Engineer: The target is an HTH iclR-type domain-containing protein: MNWLDRLSVRELRALRFLREKPQGASLKEISDSLGIPPSSAHGLMQKLLALNLVDKNGQGKYYLTKAGEQVLEKIGAIITG
The starting antibody Fv is: VH: EVQLLESGGGLVQPGGSLRLSCAASGFTVRSNGVAWVRQAPGKGLEWVSRINGDSGNTHYADSVKGRFTISRDNSKNTLYLQMNSLRAEDTAVYYCAGENKNYDIRYGRYDPQPLEHWGQGTLVTVSS VL: DIQMTQSPSSLSASVGDRVTITCRASQSIRDDLAWYQQKPGKAPKLLIYKASTLQTGVPSRFSGSGSGTEFSLTISGLQPDDFATYYCQQYWIAFLTFGQGTKVEIK
Where does it sit?

Analyst: Across the target's strand residues Asp55, Asn57 and Tyr63, loop residue Asn52, and the helix bearing Lys66, Glu69 and Gln70. All structures and binding effects here are computed, not measured. H: and L: mark the antibody's heavy and light chains, each numbered sequentially; unprefixed residues are the target's.

Engineer: What about arginine in place of H:Asn52, aspartate in place of H:Tyr107 and proline in place of L:Ile93?

Analyst: Binding is predicted to weaken sharply, leaving no reliable pose. The original residues hydrogen-bond to Asp55, rest against Pro22 and touch Asn52, respectively, so any swap could be responsible.

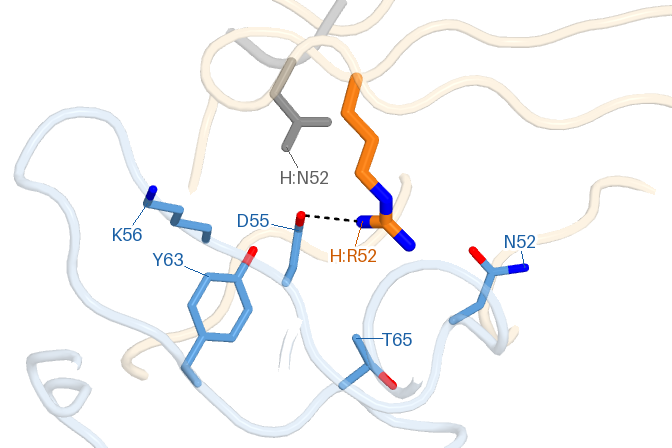
Arginine in place of H:Asn52 near Asp55 and Lys56, with old side chains gray, new ones orange and target residues blue. The close-ups each come from a single predicted structure, whose polar contacts are dashed; the description keeps to bonds found in a majority of the models.

Engineer: Threonine in place of H:Tyr110, phenylalanine in place of H:Asp111 and aspartate in place of L:Ser28?

Analyst: The modelled interaction gets much weaker, and its geometry is uncertain. H:Tyr110 makes a backbone hydrogen bond to Tyr63, while H:Asp111 lies against Lys66, whose charge may suit an acid better than a ring.

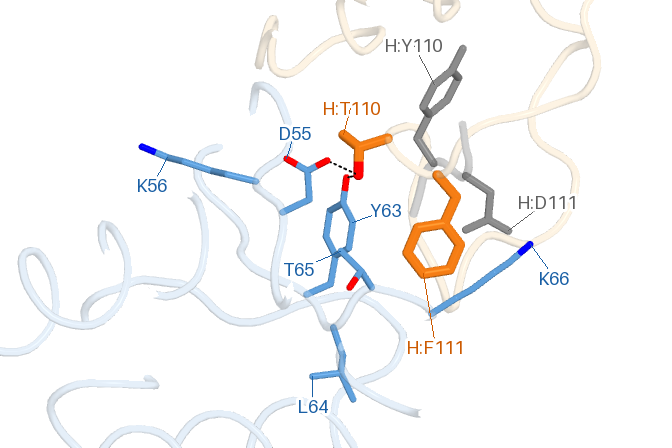
Threonine at H:110 and phenylalanine at H:111 near Tyr63 and Lys66.

Engineer: Aspartate in place of H:Ser55, histidine in place of H:Tyr107 and leucine in place of L:Ile93?

Analyst: This mutant is predicted to diminish binding. The aspartate loses serine's contact with Asn57, histidine only grazes Pro22, and leucine still meets Asn52. The pose moves, breaking links to Asp55 and Glu69, which may outweigh new contacts from H:Asn57.

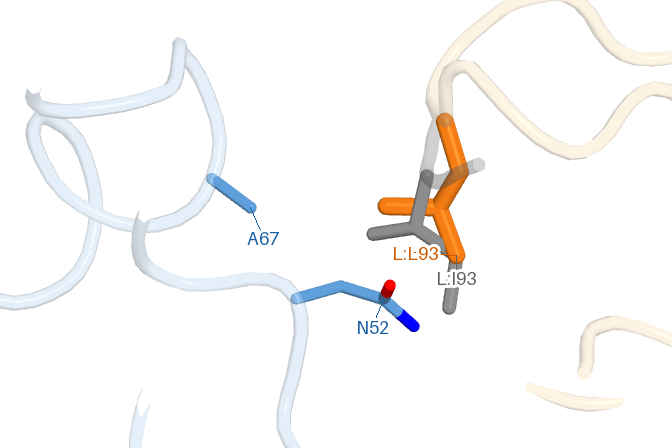
Leucine in place of L:Ile93 near Asn52 and Ala67.

Engineer: Phenylalanine in place of H:Tyr107, glycine in place of L:Ser28 and isoleucine in place of L:Ala94?

Analyst: They are predicted to destabilize the complex severely, and no dependable pose emerges. L:Ala94 hydrogen-bonds to Asn52 through its backbone, which a branched side chain might displace.

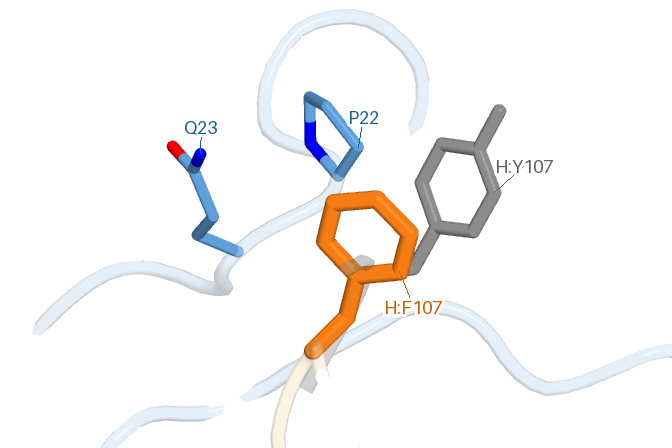
Phenylalanine in place of H:Tyr107 near Pro22 and Gln23.

Engineer: Glutamine in place of H:Ser55 and tyrosine in place of H:Gly108?

Analyst: Predicted binding weakens greatly, with the placement unresolved. Both small residues lie near Asn57, so larger ones may crowd it.

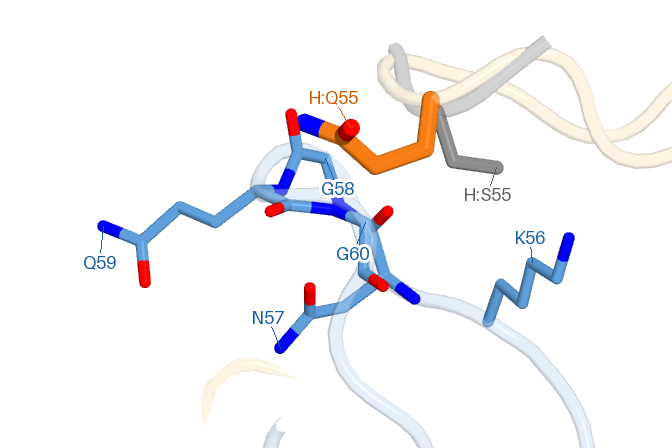
Glutamine in place of H:Ser55, laid onto the earlier pose near Lys56 and Asn57.

Engineer: Glycine in place of H:Tyr103, aspartate in place of H:Tyr107 and serine in place of L:Ala94?

Analyst: The modelled interaction is far weaker and has no trustworthy pose. H:Tyr103 has no lasting target contact, but glycine could loosen CDR-H3. The other swaps alter residues touching Pro22 and Asn52.

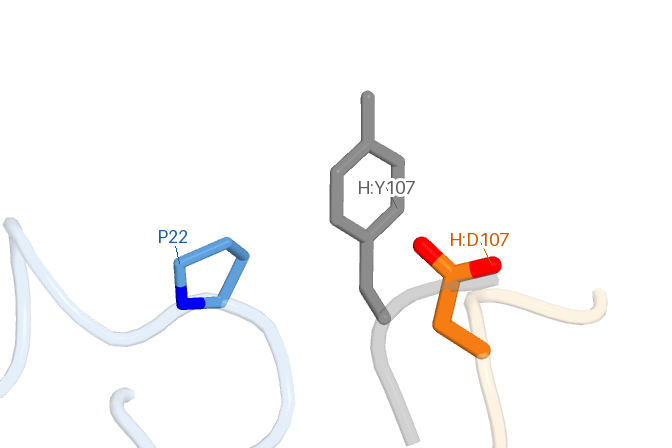
Aspartate in place of H:Tyr107 near Pro22.

Engineer: Arginine in place of H:Tyr107, threonine in place of L:Arg30 and leucine in place of L:Ile93?

Analyst: These are predicted to boost binding, and this becomes the current lead. H:107 trades Pro22 for a salt bridge with Glu69, plausibly offsetting the one L:30 loses with Glu73. Leucine stays against Asn52, and L:Trp92 gains a hydrogen bond to Gln70. No swap earns the credit alone.

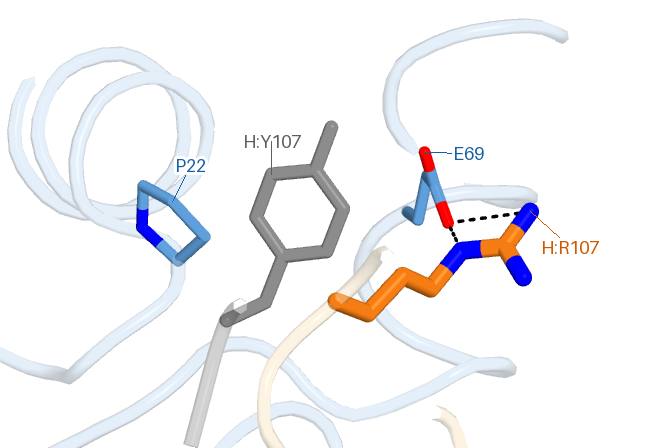
Arginine in place of H:Tyr107 with Pro22 and Glu69, the old binder laid onto the new pose.

Engineer: On that lead, glycine in place of H:Asn57, asparagine in place of L:Gln27 and threonine in place of L:Asp32?

Analyst: A steep loss of binding is predicted, without a credible pose. Glycine lacks the amide for hydrogen bonds to Asp55 and the Lys56 backbone, and threonine cannot keep the salt bridge to Lys66. Either could matter more than the peripheral L:Gln27.

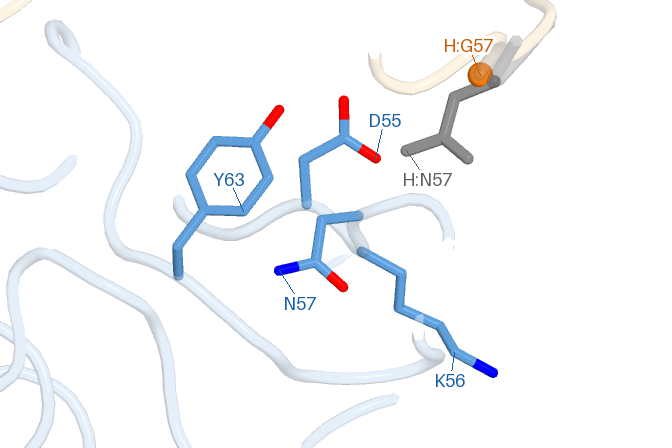
Glycine in place of H:Asn57, laid onto the earlier pose near Asp55 and Lys56.

Engineer: Threonine in place of H:Ser31 and proline in place of H:Ile105?

Analyst: The modelled interaction gets stronger, so both carry forward. Neither position steadily touches the target before or after, so contacts don't explain it. Proline may stiffen CDR-H3.

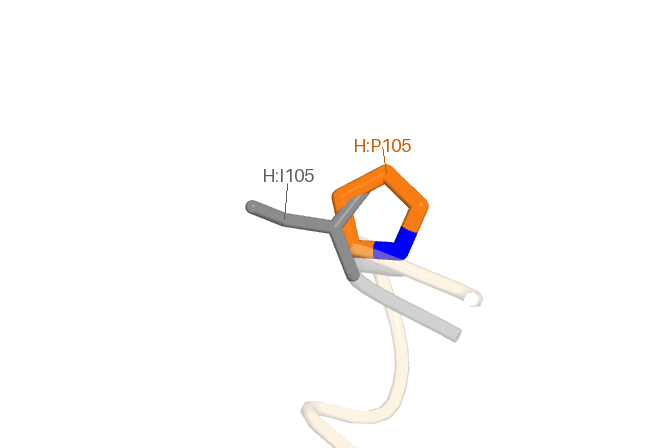
Proline in place of H:Ile105, with no target residue close enough to draw.

Engineer: Glutamine in place of H:Asp111, alanine in place of L:Asp32 and glutamate in place of L:Trp92?

Analyst: The complex is predicted to be strongly destabilized, its arrangement unclear. The acids beside Lys66 go, as does the ring covering Trp3, Ala67 and Val71. Glutamate probably suits that nonpolar patch poorly.

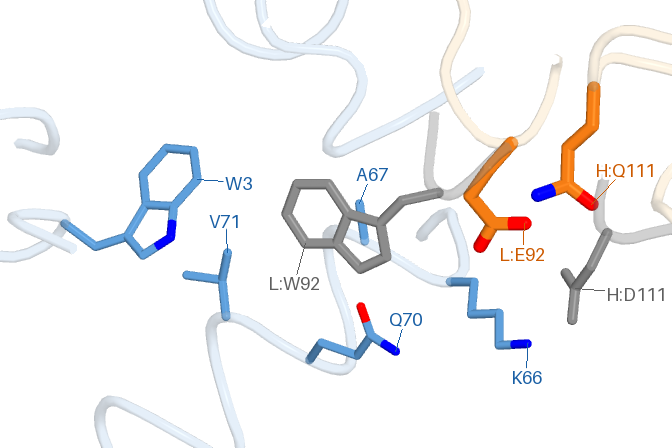
Glutamate at L:92 and glutamine at H:111 near Trp3, Lys66 and Ala67.

Engineer: Aspartate in place of H:Arg107, leucine in place of L:Trp92 and isoleucine in place of L:Leu93?

Analyst: They are predicted to diminish binding substantially. Aspartate loses the Glu69 salt bridge and may be repelled. In a shifted pose, leucine touches Lys66 instead of tryptophan's patch and Gln70, while isoleucine moves from Asn52 to Ala67.

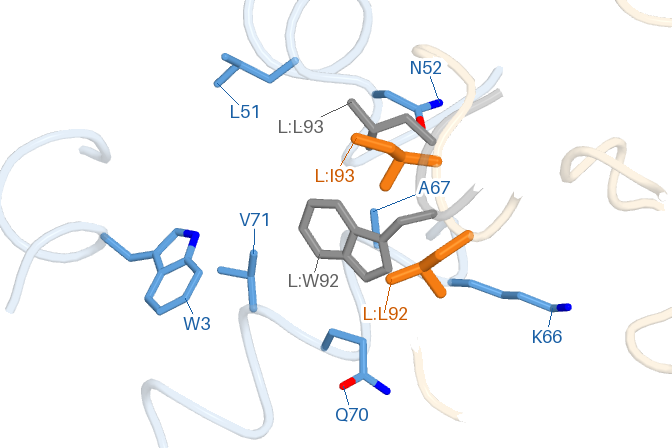
Leucine at L:92 and isoleucine at L:93 near Trp3, Asn52, Ala67 and Gln70.

Engineer: Glutamine in place of H:Asn57, glutamate in place of H:Asp111 and histidine in place of L:Phe95?

Analyst: The modelled interaction gets considerably weaker. Glutamate forms a salt bridge with Lys66 and histidine keeps Asn52, but the longer glutamine touches Leu49 without asparagine's bonds to Asp55, Lys56 and Tyr63. The binder also shifts, pulling L:Trp92 off Trp3, Gln70 and Val71. Those losses seem to dominate.

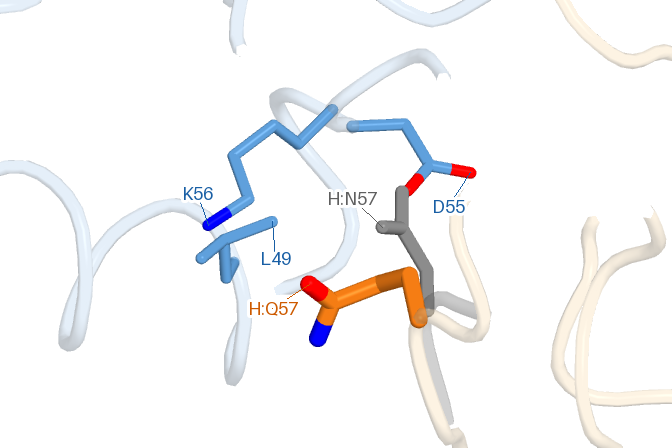
Glutamine in place of H:Asn57 near Leu49 and Asp55, the old binder laid onto the new pose.

Engineer: Glycine in place of H:Asp54, arginine in place of H:Asn100 and tyrosine in place of H:Arg107?

Analyst: Binding is predicted to weaken markedly. Tyrosine touches Glu69 but cannot pair with its charge, and H:His59 loses its hydrogen bond to Asp55. The other swaps make no stable contact, though they could act indirectly.

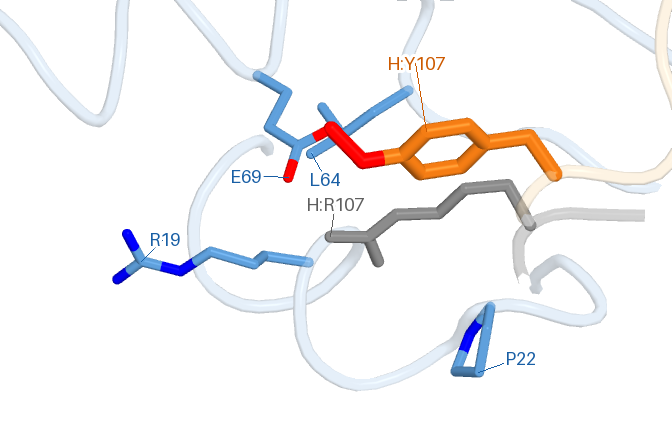
Tyrosine in place of H:Arg107 near Pro22 and Glu69.

Engineer: Glutamate in place of H:Asp111, methionine in place of L:Thr30 and valine in place of L:Leu93?

Analyst: Expect much weaker binding, with no settled pose. The originals lie by Lys66, Gln70 and Asn52, respectively, but those contacts don't reveal the cause.

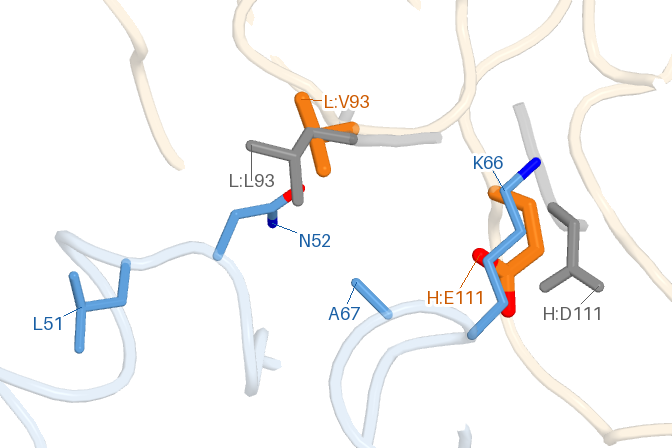
Valine at L:93 and glutamate at H:111 near Asn52 and Lys66.

Engineer: Serine in place of H:Arg30, tyrosine in place of H:Gly33 and glutamate in place of H:Asn100?

Analyst: This mutant is predicted to strengthen binding and becomes the current lead. Tyrosine hydrogen-bonds to Asp55, which glycine doesn't reach; the other positions remain out of contact. The pose adjusts, with H:Asn52 and H:Asp54 bonding to the backbone of Lys56 and Gly58. That may compensate for lost bonds, including H:Arg107 to Glu69 and H:His59 to Asp55.

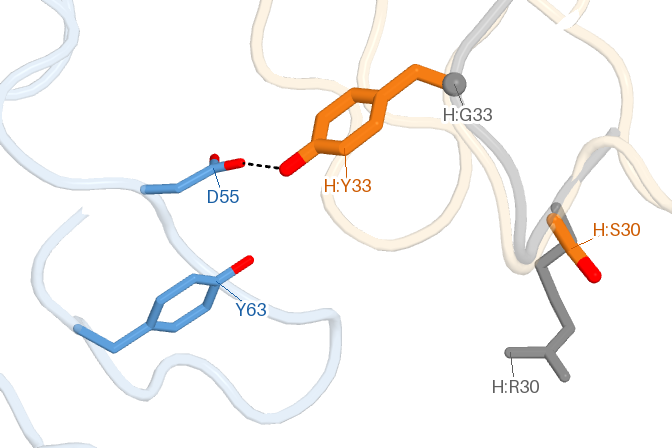
Tyrosine at H:33 and serine at H:30 with Asp55 and Tyr63, the old binder laid onto the new pose.

Engineer: Glycine in place of H:Arg109 and leucine in place of L:Trp92?

Analyst: The pair is predicted to destabilize the complex heavily. Glycine relieves a like-charge approach to Lys66 but gives up the Glu69 salt bridge, which H:Arg107 takes over. Leucine touches Lys66 and Ala67 yet misses Trp3 and Gln70. The replacement bridge apparently isn't enough.

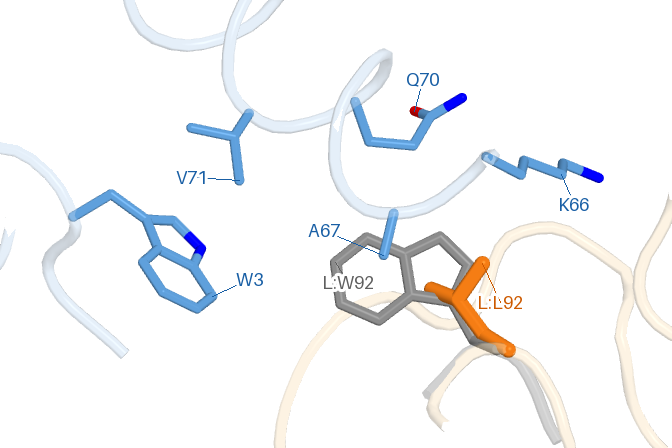
Leucine in place of L:Trp92 near Trp3, Ala67 and Gln70.

Engineer: Which design is best overall?

Analyst: The current lead, with H:Ser30, H:Thr31, H:Tyr33, H:Glu100, H:Pro105, H:Arg107, L:Thr30 and L:Leu93. Its modelled interaction is far stronger than the start's, and its interface is confidently predicted: VH: EVQLLESGGGLVQPGGSLRLSCAASGFTVSTNYVAWVRQAPGKGLEWVSRINGDSGNTHYADSVKGRFTISRDNSKNTLYLQMNSLRAEDTAVYYCAGEEKNYDPRRGRYDPQPLEHWGQGTLVTVSS VL: DIQMTQSPSSLSASVGDRVTITCRASQSITDDLAWYQQKPGKAPKLLIYKASTLQTGVPSRFSGSGSGTEFSLTISGLQPDDFATYYCQQYWLAFLTFGQGTKVEIK

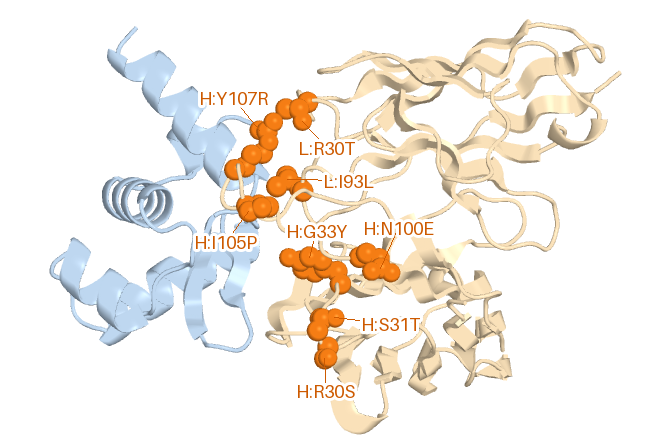
The final complex, target pale blue and binder pale orange, with side chains changed from the start as orange spheres.

Engineer: What does this target want?

Analyst: The predictions favor hydrogen-bond donors around Asp55, from H:Tyr33, H:Asn52 and H:Asn57, with CDR-H2 also bonding to the neighboring backbone. Lys66 suits acids at L:31 and L:32, and Glu69 an arginine, finally H:Arg109. Tryptophan at L:92 covers Trp3 and Ala67 while bonding to Gln70, and L:Leu93 and L:Ala94 hold Asn52.

They disfavor mutants that replace L:Trp92, H:Asn57 or H:Asp111, neutralize L:Asp32, enlarge H:Ser55 or L:Ala94, or put an acid at H:107. Every swap comes with others, so these preferences remain inferences.